The site on this target, a polymerase nucleotidyl transferase domain-containing protein, posed a problem of mixed chemistry. Aromatic and aliphatic side chains lay among arginines and acidic residues, so a binder had to cover greasy surface while accommodating the charges beside it.

Target sequence: MLPRERLRREAEGLISRFLERIRHLRPRCVVLFGSYARGDFTEGSDLDLCVVARELPEDELARRTLSGYCIPKVRAVGFFPDEFMKFLRERRFFVYDIVSEGIPVYDDGFFEKAREVYSECLEKFGIVREPQGWRVDG

Starting binder sequence: HREAERQRKLRAARASLAEFKKQNADQGKQITKLVRKIEAGGQATPPQALKLGILQYEFRGSARIIGFFKQRIAKLEAQ

Computed backbone of the complex, before any changes:
Amino acid sequence: MLPRERLRREAEGLISRFLERIRHLRPRCVVLFGSYARGDFTEGSDLDLCVVARELPEDELARRTLSGYCIPKVRAVGFFPDEFMKFLRERRFFVYDIVSEGIPVYDDGFFEKAREVYSECLEKFGIVREPQGWRVDG
Amino acid sequence: HREAERQRKLRAARASLAEFKKQNADQGKQITKLVRKIEAGGQATPPQALKLGILQYEFRGSARIIGFFKQRIAKLEAQ
């Protein structure tokens, strides 16, 4: 069994366990991003997951880091639905990375809508993704 | 016609510049506040380290975008 194939199978199991752990939060979406979404993961890579849900903590640090729900190798971040959309419209590049490369492992339609907002913002503002970061055309 | 379009582009670029300057300043203040908390605690907790990384990423990104808008405004003003 090749190391990358083993890591991929392990990630699928971790995602399933994480989804069960957070099911009670009734997420709008859960999105795989980072190296596992891009396909360039290695043995030391974290499994990056984004959770968008209304029932996340009001405390921003607790919400953003989802520290109470993490399991080994899983690094999760959390946003309220309105917060995520606001950050897209404000052109906050952390959420732009998530939408650009993200693969939904659960979506009730929220992430599909987020991709529409993202695409509209890219066109409206001339935003371009490069290997070194984001830039503005023109 | 050309002048009207140039002024429209200037207004949009100046609005975006102001927005990103505000974001960059806020990010800088949050970084300073978080670093002080980390130093007071002796070392970053895993949640603090993650939040700091996100802030630093966005801080560098907004600073870069500010540069692009300043260049665009200068070009439009020179026309």
């Amino acid at each position: 069994m090749l190391p990358r194939e083993r890591l991929r199978r392990e990630a699928e199991g971790l995602i399933s366990r994480f989804l069960e752990r957070i099911r009670h939060l009734r997420p709008r979406c859960v999105v795989l991003f980072g190296s596992y979404a891009r396909g360039d993961f290695t043995e030391g890579s974290d499994l990056d997951l984004c959770v968008v849900a209304r029932e996340l903590p009001e405390d921003e640090l607790a919400r953003r880091t989802l520290s109470g729900y993490c399991i080994p190798k899983v690094r999760a971040v959390g946003f309220f639905p309105d917060e995520f959309m606001k950050f897209l419209r404000e052109r906050r590049f952390f959420v732009y990375d998530i939408v650009s490369e993200g693969i939904p492992v659960y979506d009730d339609g929220f992430f599909e809508k987020a991709r529409e907002v993202y695409s509209e913002c890219l066109e409206k503002f001339g935003i371009v993704r490069e290997p070194q970061g984001w830039r503005v055309d023109g | 016609h050309r002048e009207a379009e140039r002024q429209r582009k200037l207004r949009a670029a100046r609005a975006s510049l102001a927005e990103f300057k505000k974001q960059n300043a806020d990010q800088g203040k949050q970084i300073t506040k978080l670093v002080r908390k980390i130093e007071a605690g002796g070392q970053a907790t895993p949640p603090q380290a993650l939040k700091l990384g996100i802030l630093q990423y966005e801080f560098r990104g907004s600073a870069r975008i500010i540069g692009f808008f300043k260049q665009r405004i200068a070009k439009l003003e020179a026309q």

The binder was a 79-residue miniprotein that met the target with two helices. Every structure and outcome described here was computed, and none was tested at the bench. Each trial altered the incumbent, meaning the best design so far, and was judged against it. All substitutions were in the binder.

## Trial 1: K51->R

K51, on helix 2, formed a salt bridge with target E60 and lay against L61. The predicted effect of changing it to arginine was negative. Arginine kept both contacts but brought its charge near the target's R64, while binder Y57 and E58 lost some of theirs. Repulsion may have nudged the helix out of place.

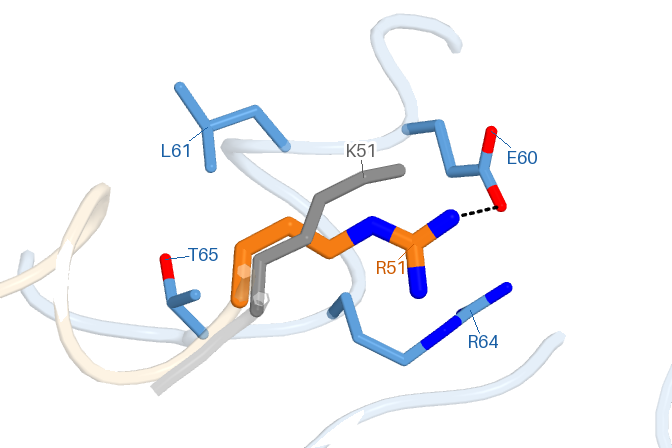
K51->R, with the old side chain in gray, the new one in orange and target E60, L61, R64 and T65 in blue. Dashes in these pictures mark polar contacts in a single prediction; the text counts only contacts that most of the models share.

## Trial 2: I65->T

Farther along helix 2, threonine replaced I65, which touched target F93, R135 and V136. Predicted binding was weaker. Threonine reached only V136, and binder R72 lost its hydrogen bond to the backbone of target D137. One possible cost was a hydroxyl group placed in nonpolar surroundings without a partner.

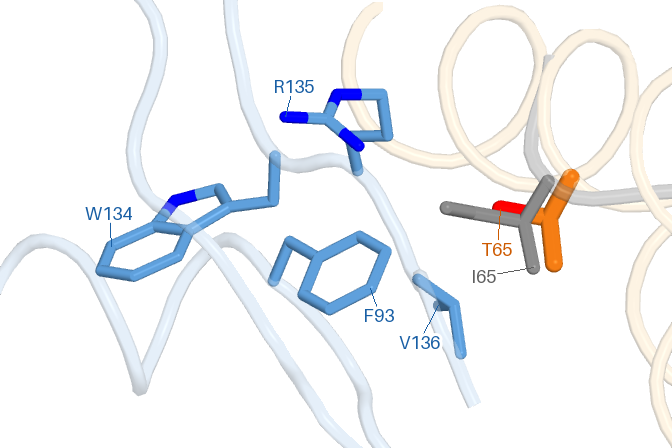
I65->T beside target F93, W134, R135 and V136.

## Trial 3: I54->Q

I54 on helix 2, which rested against target F94, became glutamine. Predicted affinity fell sharply. The variant could not be placed reliably on the target, so its contacts were unknown. The phenylalanine probably needed a hydrophobic neighbor, since an amide gives up favorable interactions with water when buried.

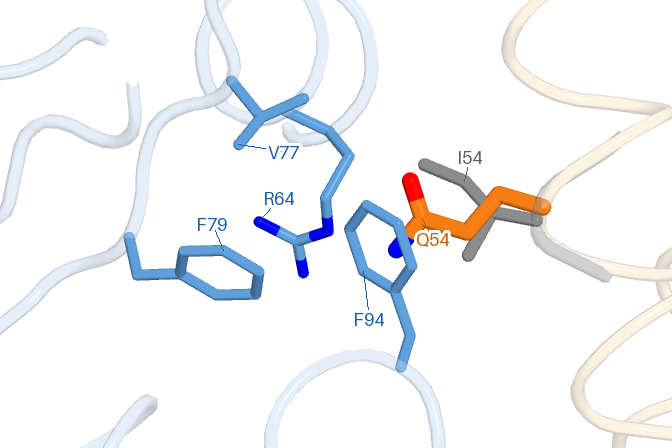
I54->Q laid onto the earlier design's pose, with target R64, V77, F79 and F94.

## Trial 4: Y57->S and R64->F

Two helix 2 residues changed together. Serine replaced Y57, which contacted target F93 and F94 and hydrogen-bonded to D97. Phenylalanine replaced the binder's R64, which paired with target E130 and bonded to the W134 backbone. The variant was far inferior by the score, and no trustworthy complex emerged. Serine was presumably too small to do the work of the tyrosine ring, although this trial could not separate the two substitutions.

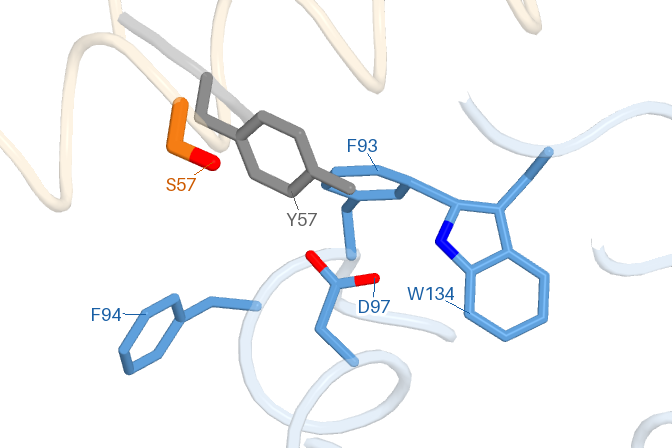
Y57->S with target F93, F94, D97 and W134.

## Trial 5: Q27->F

On helix 1, Q27 only grazed target R92. Replacing it with phenylalanine was predicted to be beneficial, and the variant became the incumbent. The ring settled against R92. Arginine offers an aliphatic stem and a flat charged end, both good partners for an aromatic ring, which likely explained the gain.

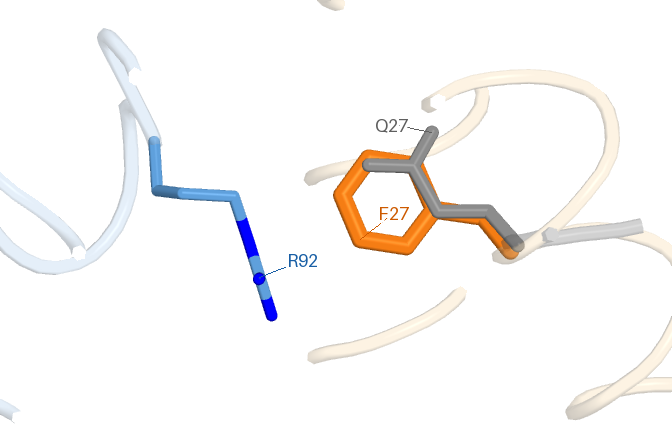
Q27->F next to target R92.

## Trial 6: K51->N

Asparagine was tried in place of K51, which bridged to target E60, touched L61 and, in this incumbent, sat near the positive charge of target R64. Predicted affinity fell. Asparagine retained only the L61 contact. It removed the meeting of like charges, but apparently offered too little to make up for the lost salt bridge.

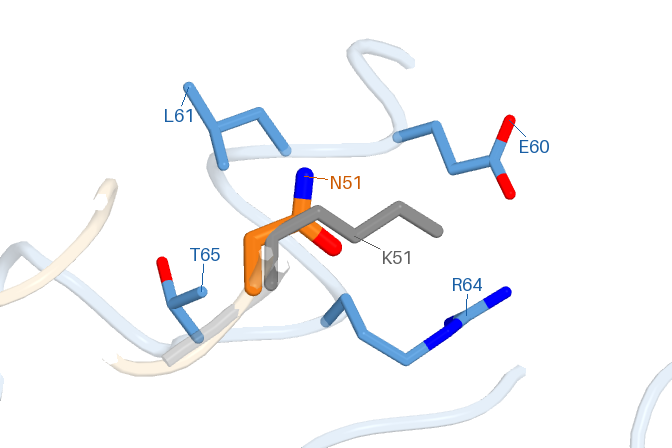
K51->N among target E60, L61, R64 and T65.

## Trial 7: F69->L

F69, late in helix 2, leaned on target V136 and was changed to leucine. Predicted binding was stronger, so L69 was carried forward with F27. Leucine still met V136, and binder E58 gained a contact with target F93. The smaller hydrophobic side chain may have let the helix seat more comfortably.

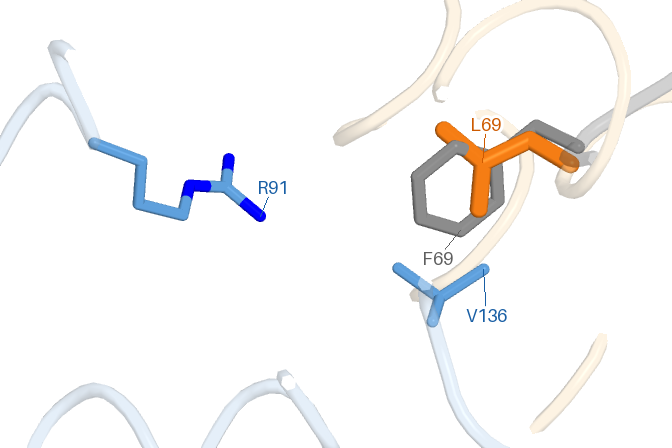
F69->L with target R91 and V136.

## Trial 8: Q23->E

Q23 on helix 1 hydrogen-bonded to the backbone of target E90. Exchanging it for glutamate had a strongly negative predicted effect and left the binding arrangement uncertain. The two residues are nearly identical in shape, but charged glutamate cannot donate a hydrogen bond to a backbone carbonyl. It probably broke that link while also bringing negative charge close to E90.

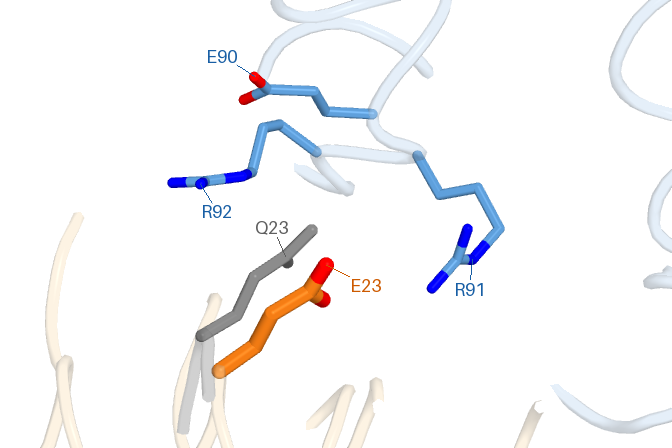
Q23->E near target E90, R91 and R92.

## Trial 9: K51->F

Phenylalanine replaced K51, which still paired with target E60, touched L61 and lay close to target R64. The result was superior by the score and became the incumbent. The ring packed against all three residues, although binder E58 no longer packed against target F93. A large neutral side chain seemed to suit this spot, avoiding the repulsion that arginine met while covering more surface than asparagine.

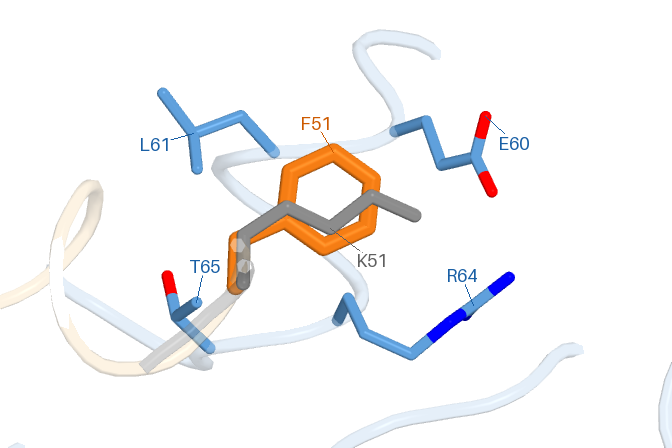
K51->F among target E60, L61, R64 and T65.

## Trial 10: L69->M and K75->Y

Near the end of helix 2, methionine replaced L69, which contacted target V136, and tyrosine replaced K75, which only brushed target G138. The pair was predicted to be neutral and was not kept. M69 skimmed target V136, D137 and G138, while Y75 found no lasting partner. Changes elsewhere may have balanced out: binder E58 gained a salt bridge to target R92, for example, but binder Y57 parted from target F93.

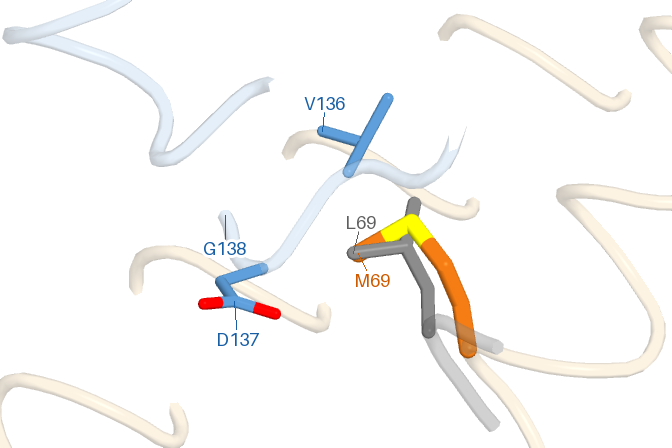
L69->M beside target V136, D137 and G138.

## Trial 11: E19->H

Histidine took the place of E19, a helix 1 residue that formed a salt bridge with target R91. Predicted affinity hardly moved, and the incumbent stayed. Histidine lay against target E90 and R91 and hydrogen-bonded to the E90 backbone. These contacts appeared to be worth about as much as the ion pair they replaced.

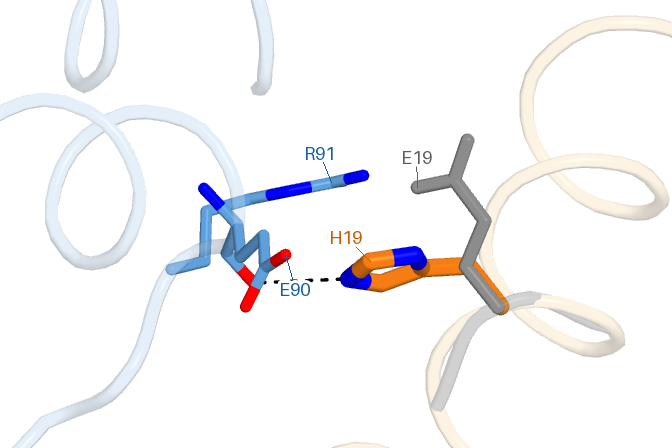
E19->H with target E90 and R91.

## Trial 12: F20->L

F20 on helix 1, in contact with target R91 and F93, was changed to leucine. The two designs were about level by the score, so F20 remained. Leucine held on to R91 but no longer reached F93, suggesting that this particular contact between aromatic rings contributed little.

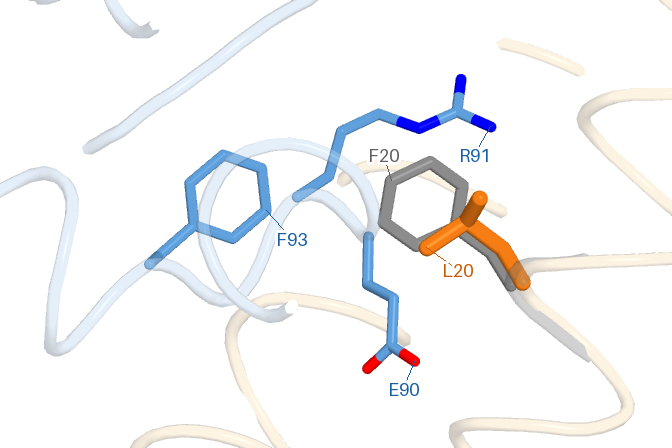
F20->L near target E90, R91 and F93.

## Trial 13: F68->L

The same exchange was made on helix 2 at F68, which covered target R135 and V136. Here it was predicted to be deleterious. Leucine made no persistent contact with the target, and binder F20 lost touch with target F93. Unlike neighboring position 69, this position seemed to need the reach and flat face of the ring.

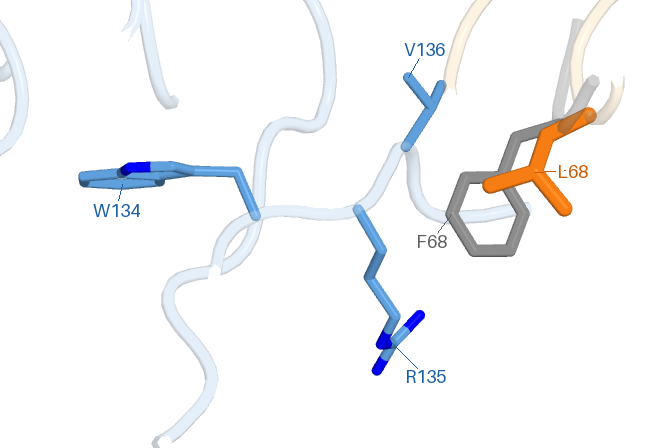
F68->L beside target W134, R135 and V136.

## Trial 14: P47->E

P47, early in helix 2, sat against target T65 and S67. With glutamate there, predicted binding was essentially unchanged, and proline was retained. Glutamate preserved both contacts and added a hydrogen bond to S67. Such a bond at the rim of an interface competes with water, which may be why it brought no clear gain.

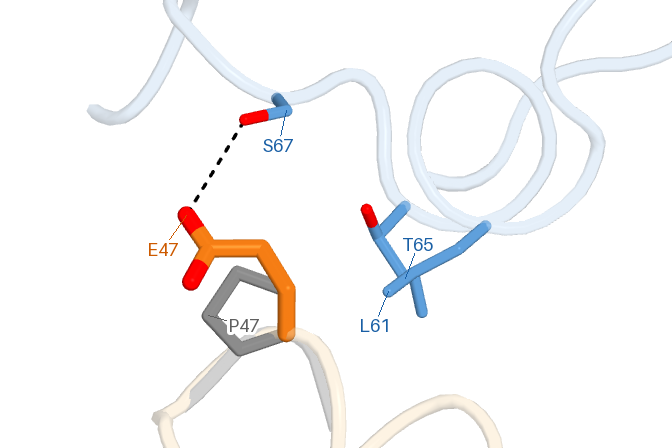
P47->E with target L61, T65 and S67.

## Trial 15: E19->K

Lysine reversed the charge of binder E19, the salt-bridge partner of target R91. The predicted effect was negligible, and the substitution was not adopted. Lysine rested on target E90 instead. Binder A12 and S16 gained contacts with target G138, while binder Y57, I65 and L69 lost some packing. Together with the histidine result, this suggested that the salt bridge was dispensable.

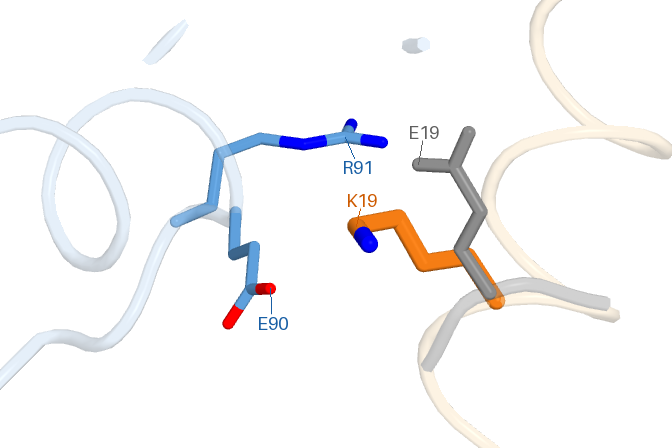
E19->K with target E90 and R91.

## Trial 16: E58->Y

Tyrosine replaced E58, which lay against target R92 and F94 from the middle of helix 2 and hydrogen-bonded to the backbone of F93 and F94. Predicted binding was much weaker. Tyrosine touched both phenylalanines and bonded to target D97, but the backbone bonds disappeared, and binder F27, F51 and Y57 each lost packing. The carboxylate had likely anchored the helix to backbone NH groups in a way the bulky ring could not reproduce.

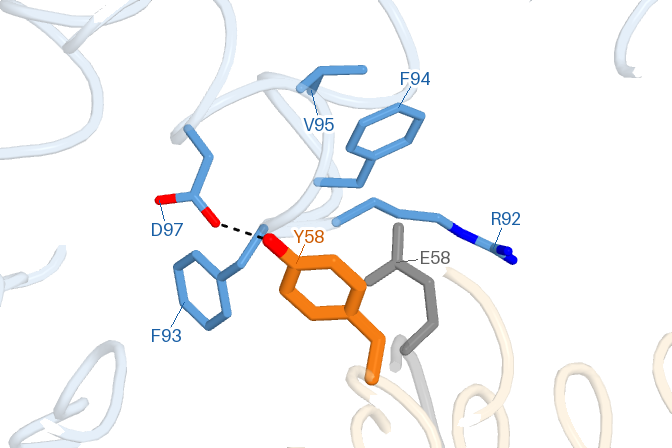
E58->Y among target R92, F93, F94, V95 and D97.

## Trial 17: R64->P

The binder's R64, which paired with target E130 and bonded to the W134 backbone, became proline. Predicted affinity stayed about the same, and arginine was kept. Proline made no stable target contact. Binder S16 and F20 gained contacts with target G138 and V136, respectively, perhaps offsetting packing lost along helix 2. Since proline usually strains a helix, the contacts did not fully explain this tolerance. The result did point to Y57->S as the likelier cause of the drop in trial 4.

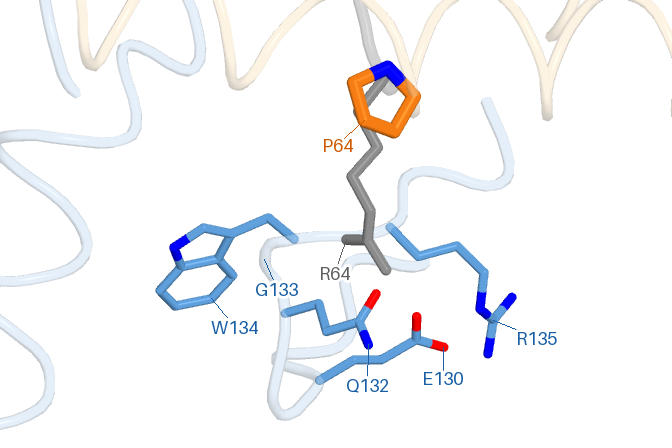
Binder R64->P near target E130, Q132, G133, W134 and R135.

## Trial 18: E19->H and I65->A

Histidine again replaced E19, the partner of target R91, while alanine replaced I65, which touched target F93, R135 and V136. Predicted affinity rose, and both substitutions were kept. H19 repeated its contacts with target E90 and R91, and A65 touched only V136. Binder S16 gained a bond to the target G138 backbone, binder F20 reached target V136 as binder F68 left it, and binder R72 packed against target D137.

Histidine alone had been neutral, so the gain seemed to require alanine, either by itself or in combination. Alanine is small, nonpolar and favors helices, and it may have allowed a closer fit that the polar, branched threonine had not.

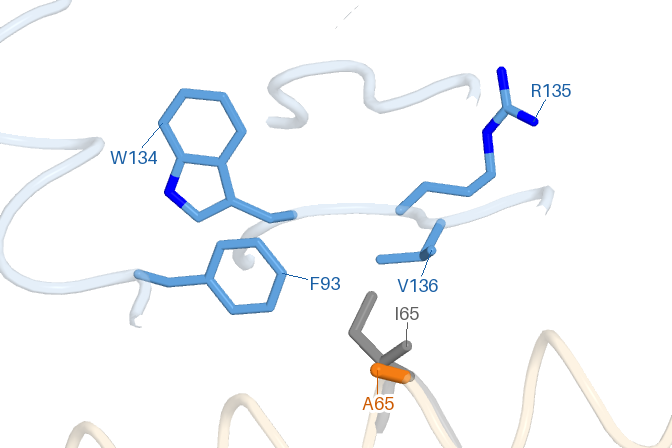
I65->A beside target F93, W134, R135 and V136.

## The resulting design and the target's preferences

The best design overall carried E19->H, Q27->F, K51->F, I65->A and F69->L. It was far superior to the start by the score, and its interface was predicted with confidence.

Final binder sequence: HREAERQRKLRAARASLAHFKKQNADFGKQITKLVRKIEAGGQATPPQALFLGILQYEFRGSARAIGFLKQRIAKLEAQ

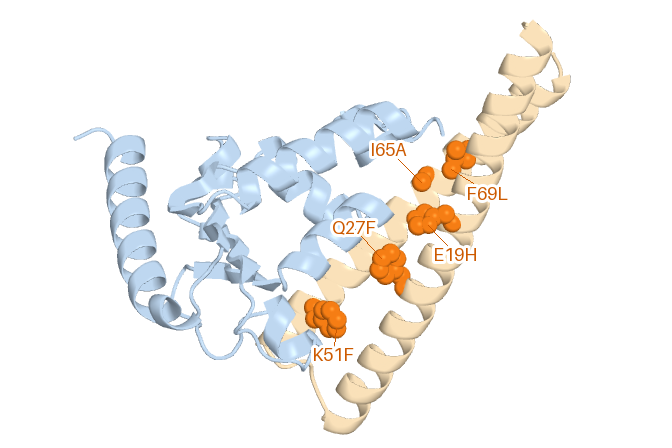
The final complex, with the target in pale blue, the binder in pale orange and side chains that differ from the start as orange spheres.

The predictions favored an interface centered on target F93 and F94, with a hydrophobic residue at binder position 54, tyrosine at 57 and glutamate at 58 to bond to the target backbone. On helix 1, they favored a hydrogen-bond donor, glutamine, at 23. Around this center, phenylalanines at binder positions 27, 51 and 68 each lay against a target arginine (R92, R64 and R135, respectively). Near target V136, smaller nonpolar residues were preferred: leucine at 69 and, alongside binder H19, alanine at 65.

Binder positions 19, 20, 47 and 64 tolerated the single substitutions tried. The predictions argued against polar residues at 54 or 65, a negative charge at 23, a positive or short polar side chain at 51, a bulky ring at 58, and removing the ring at 68 or, probably, at 57.